The target was a NUDIX hydrolase from Brevibacillus, possibly a single domain of it.

Target sequence: MELLHVNVAYVLLYDPDADKVLMVQNEEHWSLPGGKREAGELLCDAAKREAMEETGLSVQVGQIVHVSEKVIGREFATFVTFMGEIVGGELGTTDSEIQASGKALPKQKS

Starting nanobody sequence, numbered sequentially rather than by an antibody scheme: QVQLQESGGGLVQAGGSLRLSCAASGTNIRTRPMGWYRQAPGKERELVAGILIDGGTKYADSVKSRFTISRDNAKNTVYLQMNSLKPEDTAVYYCAASWVSLYVPDYWGQGTQVTVSS

This is the structural model for those sequences.
């Protein structure tokens, strides 16, 4: 039995003024911005890269706020969530929805 | 709680200039995209000018080179300098603060009327 170890980084982007969290939609489900880290990449850098790719936002990442593990199929997955801060960029405008607590812009796939 | 207060509107003849101000409280404009929007009677509200967290600016094509958005982070205030005004610039002008997108602002001011006469 072989398991591929994968590491997934998420970033929590929170607006305390409106009590909103930025979520992205991948097909039919919502998640925090994030994804699998690439070879040779630090998890914090994966979180920043995925935020830019998925949202168009430049972020700084701070402390880890959540870690979990799960075996999914043949993958042993470690999920790491960082607290983040938006420092630049702008959310993509092709989908005009903006997150309320638990909402996100639809992610454009492929 | 976030509050935005516009000022500087009024009546001006075509070719004239106005400067709008938007004083913010309850938030730091340095950490938010800020924008000026306008709505003429019977029309949809449109983005006129925006300034992003990193200082980048955007303008509607109809006002490019005539209008300039700027901010003073120490005074927590955003400005719109409007030069070479035309009658079609007549509208209520709104300041707004966004979290992530200028196209979906989260907080609005009450608006200030700008009227440009021929």
């Amino acid at each position: 039995m072989e398991l591929l170890h994968v590491n997934v980084a998420y970033v929590l982007l929170y607006d305390p003024d409106a009590d909103k969290v930025l979520m992205v939609q991948n097909e039919e489900h919502w998640s925090l911005p994030g994804g699998k880290r690439e070879a040779g990449e630090l998890l914090c850098d994966a979180a920043k890269r995925e935020a830019m790719e998925e949202t168009g936002l430049s972020v700084q990442v701070g402390q880890i706020v959540h870690v979990s593990e799960k075996v999914i199929g043949r993958e042993f997955a470690t999920f790491v969530t960082f607290m983040g801060e938006i420092v630049g960029g702008e959310l993509g405008t092709t989908d005009s929805e903006i997150q309320a607590s638990g909402k996100a812009l639809p992610k454009q796939k492929s | 709680q976030v509050q935005l207060q516009e000022s500087g509107g009024g009546l001006v003849q075509a070719g004239g200039s106005l400067r709008l101000s938007c004083a913010a409280s309850g938030t730091n404009i340095r950490t938010r995209p800020m924008g000026w929007y306008r709505q003429a009677p019977g029309k949809e509200r449109e983005l006129v000018a925006g300034i992003l967290i990193d200082g980048g600016t955007k303008y509607a094509d109809s006002v490019k080179s005539r209008f300039t958005i700027s901010r003073d982070n120490a005074k927590n205030t955003v400005y719109l300098q409007m030069n070479s005004l035309k009658p079609e610039d007549t509208a209520v002008y709104y300041c707004a603060a966004s979290w992530v997108s200028l196209y979906v602002p989260d907080y609005w001011g009450q608006g200030t009327q700008v009227t440009v006469s021929s």

All structures and all effects of mutations were predicted by computation, and none was measured.

In round 1, following G56->I in CDR2, the binder was predicted to bind the target more strongly. Neither glycine nor isoleucine made a lasting contact with the target, so the contacts did not explain the gain. The variant became the parent, the design on which the next mutations were made.

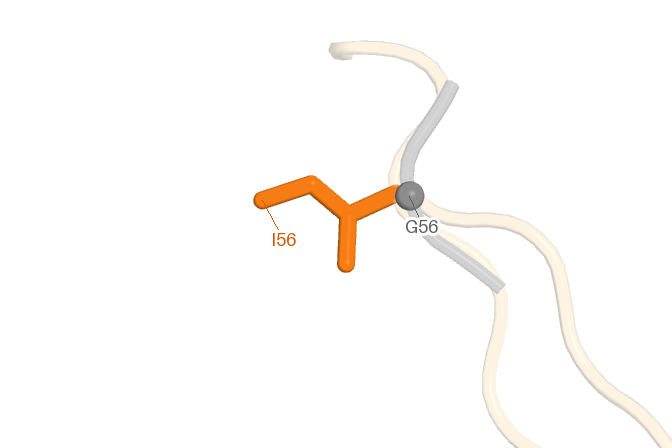
G56->I, with no target residue near enough to draw; close-ups show the old side chain in gray, the new one in orange and any target residues in blue. In every panel, a dashed line is a polar contact in that particular model; the text goes by what most predictions agree on, which may be fewer bonds.

In round 2, the verdict on T27->K in CDR1 together with S101->Y in CDR3 was sharply reduced predicted binding. In the parent, T27 hydrogen-bonded to target D17, while S101 only grazed target E90 and L91. The variant could not be placed reliably on the target. A lost hydrogen bond or a bulky new ring could have been responsible, but this round did not separate them.

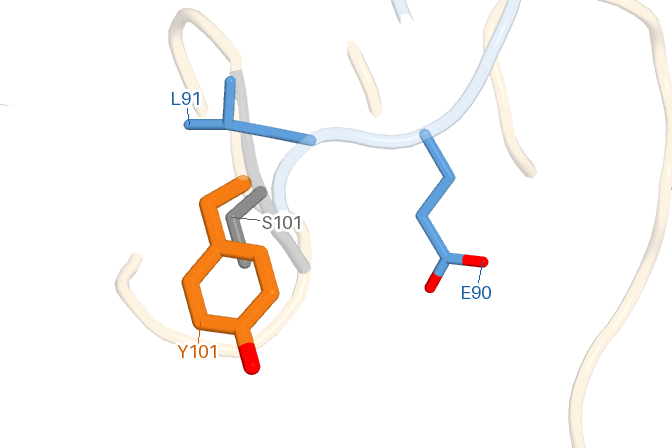
S101->Y beside target E90 and L91.

With L52->G in CDR2 and Y103->P in CDR3 in place in round 3, modelled binding was far weaker than for the parent. L52 had rested against target E90, which Y103 only brushed, and the variant had no dependable binding arrangement. Glycine removes a packing side chain and proline restricts the backbone, so either could have disturbed the loops facing that glutamate.

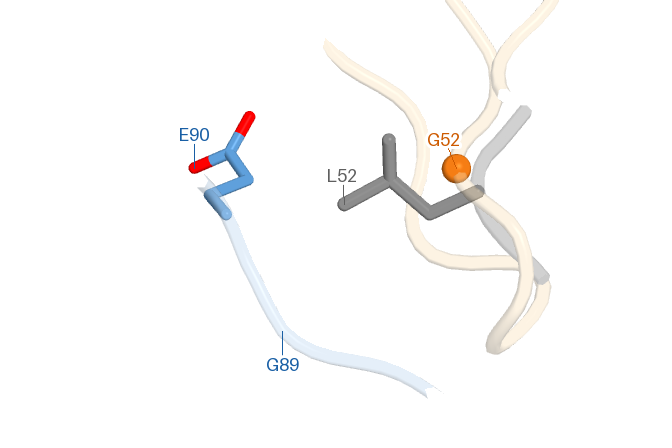
L52->G with target G89 and E90.

Following L102->F in CDR3 in round 4, the binder was expected to bind much less tightly. L102 had lain against target E90 and formed a backbone hydrogen bond with it. No reliable complex emerged with phenylalanine, suggesting that this parent did not readily accommodate the larger, rigid ring.

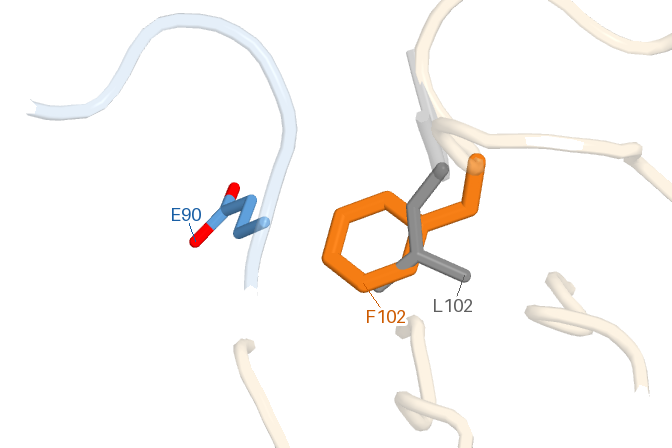
L102->F next to target E90.

Following I53->M in CDR2 in round 5, the target was predicted to be bound far worse than by the parent. I53 had packed against I86 and V87 on a target strand, whereas the variant's position on the target was uncertain. Methionine is also hydrophobic, so the compact, branched shape of isoleucine probably suited this patch better than a long, flexible chain.

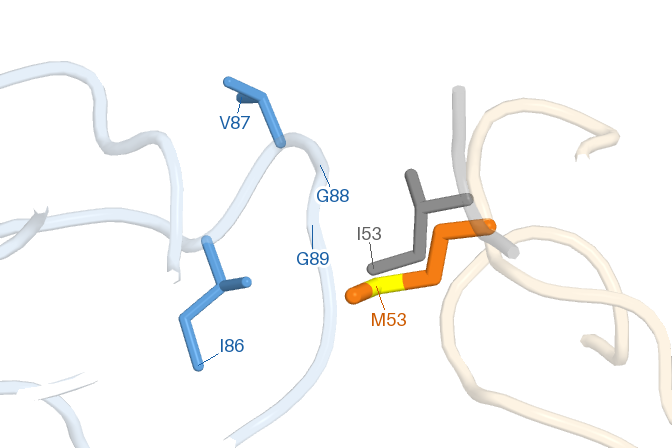
I53->M alongside target I86, V87, G88 and G89.

In round 6, the verdict on S101->Y alone was greatly reduced computed binding. Serine had made only glancing contact with target E90 and L91, yet tyrosine left the binder without a well-defined placement, perhaps for lack of room. This mutation was thus enough to produce a loss like that of round 2, and the effect of T27->K remained unknown.

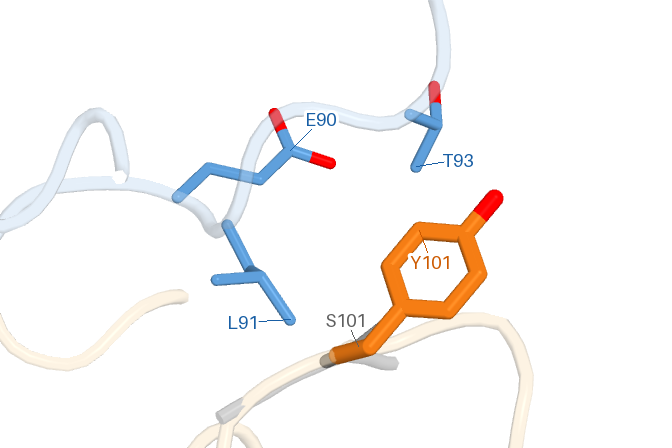
S101->Y with target E90, L91 and T93.

With K58->D in CDR2 and W99->R in CDR3 in place in round 7, predicted binding was much weaker than for the parent. K58 had formed a salt bridge with target E90, and W99 had nestled among target L13, Y14, D15, K20, V21, L22 and I86. No trustworthy complex was obtained. Aspartate would set one negative charge against another, and arginine would put a charge where a broad aromatic surface had packed. Both were plausible causes, and neither was tested alone.

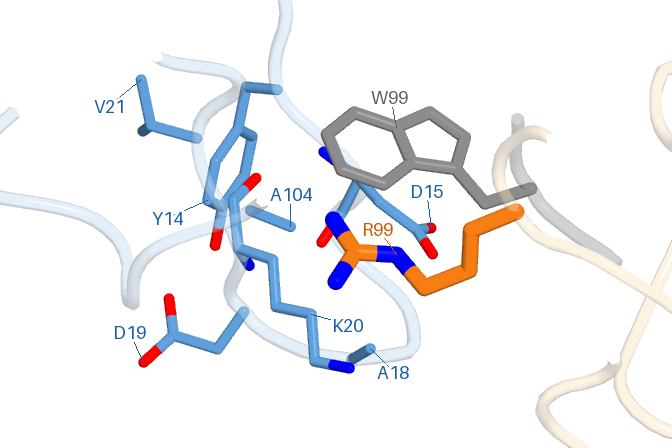
W99->R, with the variant superimposed on the parent's pose, among target Y14, D15, A18, D19, K20, V21 and A104.

In round 8, following S98->A and V104->S in CDR3, the binder was predicted to bind more strongly. Neither position touched the target consistently before or after. An indirect effect on loop shape was possible, but the contacts offered no explanation and neither mutation could be credited individually. Both were carried forward with G56->I in the new parent.

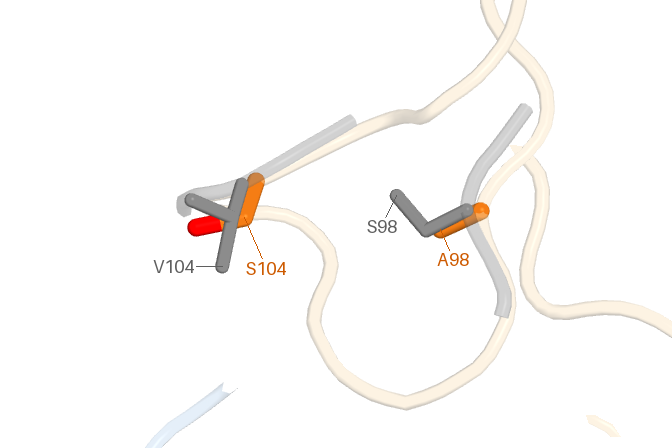
S98->A and V104->S, with no target residue close enough to be shown.

In round 9, the verdict on L102->F in this new parent was strongly reduced predicted binding. The backbone hydrogen bond from L102 to target E90 disappeared, and phenylalanine found no stable contact in its place. Binder V100 also lost its main-chain hydrogen bond with target L91, suggesting that the disturbance spread along CDR3. Binder D106 no longer lay near the like-charged target D15, but any relief was evidently too small to compensate.

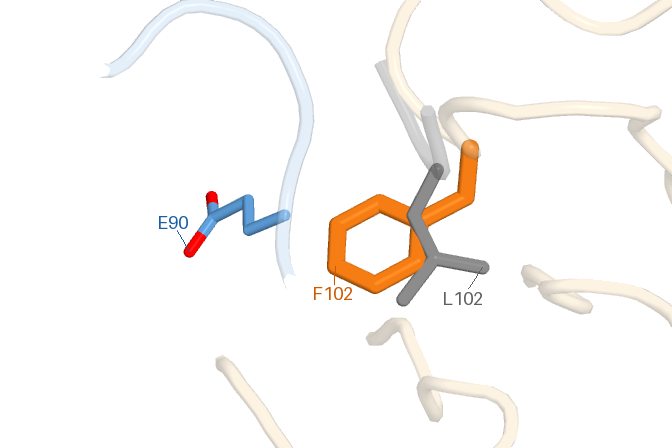
L102->F and target E90.

With R32->K in CDR1 in place in round 10, computed binding was weaker than for the parent. Lysine kept the salt bridges to target D15 and D17 and also packed against the latter, so no lost contact accounted for the decline. The broad guanidinium group of arginine may have engaged the neighbouring carboxylates better than a single amine could.

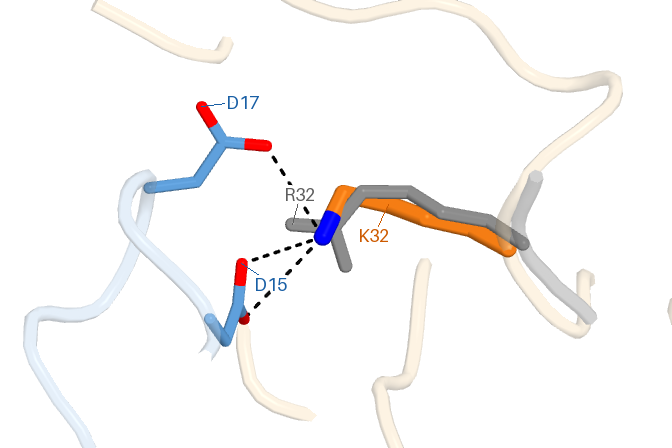
R32->K with target D15 and D17.

Following L102->I in round 11, the binder was expected to hold the target less tightly. Isoleucine retained the backbone hydrogen bond to target E90. Elsewhere, however, binder K58 lost its salt bridge to that glutamate, and binder Y107 lost its hydrogen bond to the backbone of target D17. Branching closer to the main chain may have shifted how the binder sat.

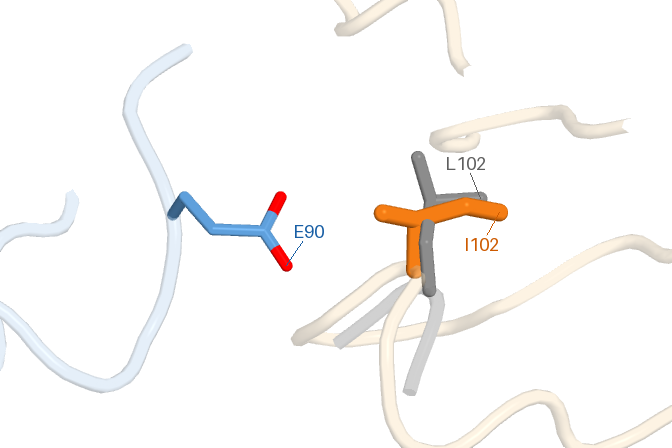
L102->I beside target E90.

Following T27->I and S101->K in round 12, the target was predicted to be bound much worse than by the parent. Lacking the threonine hydroxyl, I27 gave up the hydrogen bond to target D17 and merely skimmed it, and V2 of the binder framework lost its contact with the same aspartate. K101 pressed against target L91, which serine had hardly reached. The result fitted a preference for a small residue at binder position 101, although the weakened contact with target D17 could equally have caused it.

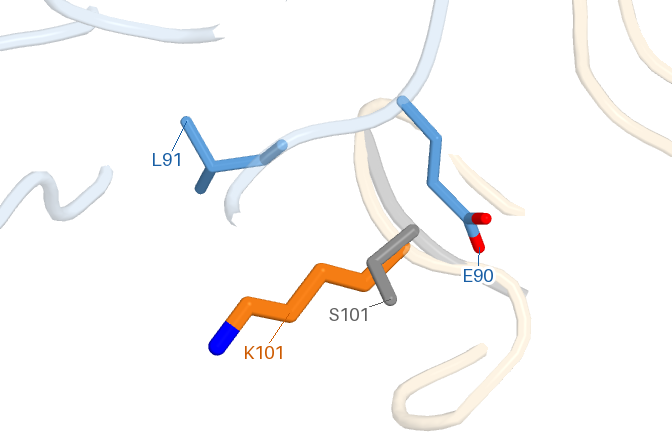
S101->K near target E90 and L91.

In round 13, following P33->L in CDR1, the modelled binder bound the target more strongly. Proline had made no persistent contact, whereas leucine reached target E90, and binder L52 gained a contact with target G89. The longer nonpolar side chain probably extended the packing around this target loop, since glutamate offers a hydrocarbon stem as well as a charge. The mutation was kept in the parent.

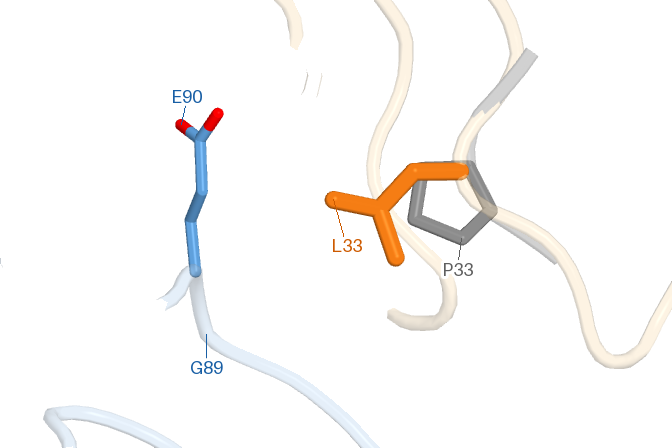
P33->L with target G89 and E90.

In round 14, the verdict on L102->F in the parent carrying L33 was essentially unchanged predicted binding. F102 lay against target E90 but lacked the backbone hydrogen bond that leucine had made. Binder S101 gained packing against target L91, while binder L33 and L52 lost theirs against target E90. This parent differed from that of round 9 only by P33->L, which therefore appeared to make the ring tolerable. With no advantage from phenylalanine, L102 was retained.

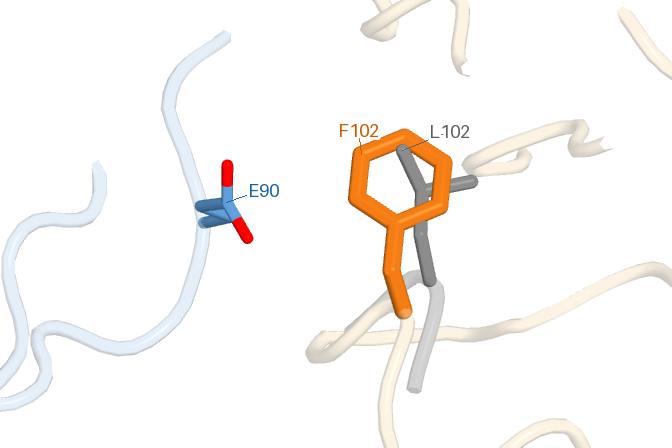
L102->F shown with target E90.

With D54->L in CDR2 in place in round 15, predicted binding was far weaker than for the parent. Both side chains sat against target G88, so the contacts left the loss unexplained. Aspartate may have supported the CDR2 turn or suited a partly exposed site better than leucine.

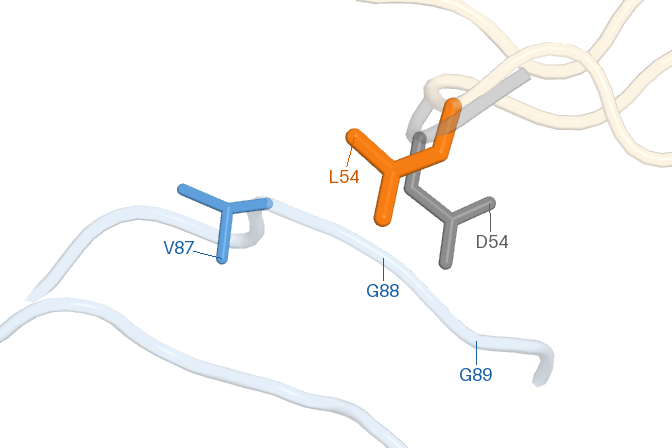
D54->L alongside target V87, G88 and G89.

Following I29->V in CDR1 and Y103->E in CDR3 in round 16, the binder was expected to bind about as tightly as the parent. Position 29 made no sustained contact with either residue, and position 103 stayed at the fringe of target E90. The new negative charge was perhaps too peripheral to matter much, although offsetting effects could not be excluded. Neither mutation was kept.

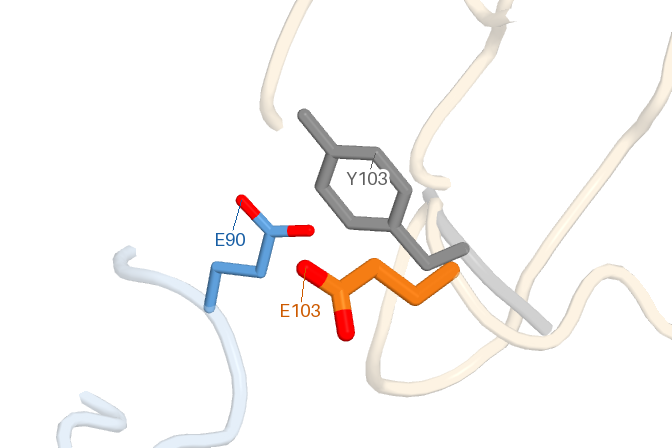
Y103->E near target E90.

The best design overall came from round 13 and carried P33->L, G56->I, S98->A and V104->S. Its predicted binding was far better than that of the starting nanobody, and its interface was modelled with moderate confidence.

Final sequence: QVQLQESGGGLVQAGGSLRLSCAASGTNIRTRLMGWYRQAPGKERELVAGILIDGITKYADSVKSRFTISRDNAKNTVYLQMNSLKPEDTAVYYCAAAWVSLYSPDYWGQGTQVTVSS

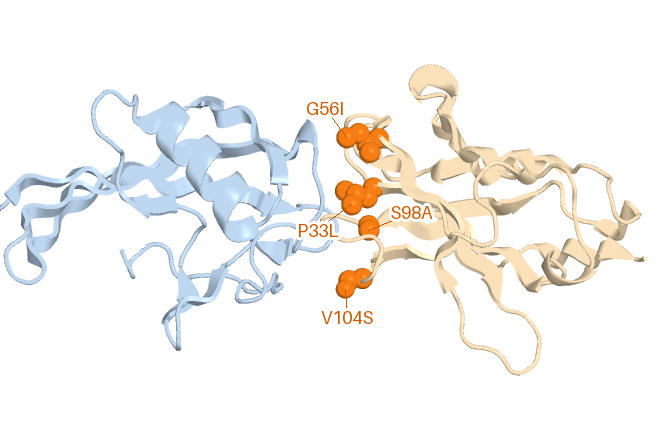
The whole final complex, with the target in pale blue, the binder in pale orange and side chains that differ from the start as orange spheres.

The predictions favored a binder with hydrophobic packing flanked by complementary charges. Aromatic W99 covered the target patch around L13, Y14, V21, L22 and I86, and branched I53 met target I86 and V87. V100 packed against target L57 and L91 and paired with the backbone of the latter. Target D15 and D17 were better served by arginine than by lysine at binder position 32, with T27 adding a hydrogen bond to target D17, while binder D106 formed a salt bridge with target K20. Around target E90, the favored arrangement was leucine at binder positions 33, 52 and 102, with a positive charge at 58. The roles of binder T27, L52, K58, W99, V100 and D106 rested mainly on modelled contacts, since none was mutated alone. Away from the contacts, I56 and the A98 and S104 pair were preferred in the binder.

The predictions argued against methionine at binder position 53, leucine at 54, tyrosine at 101 and isoleucine at 102, where phenylalanine was at best neutral. They also disfavored the paired mutations that removed T27, L52, or K58 and W99. Preserving charge or hydrophobicity alone was not enough against this target, because side-chain shape and the surrounding binder residues also appeared to matter.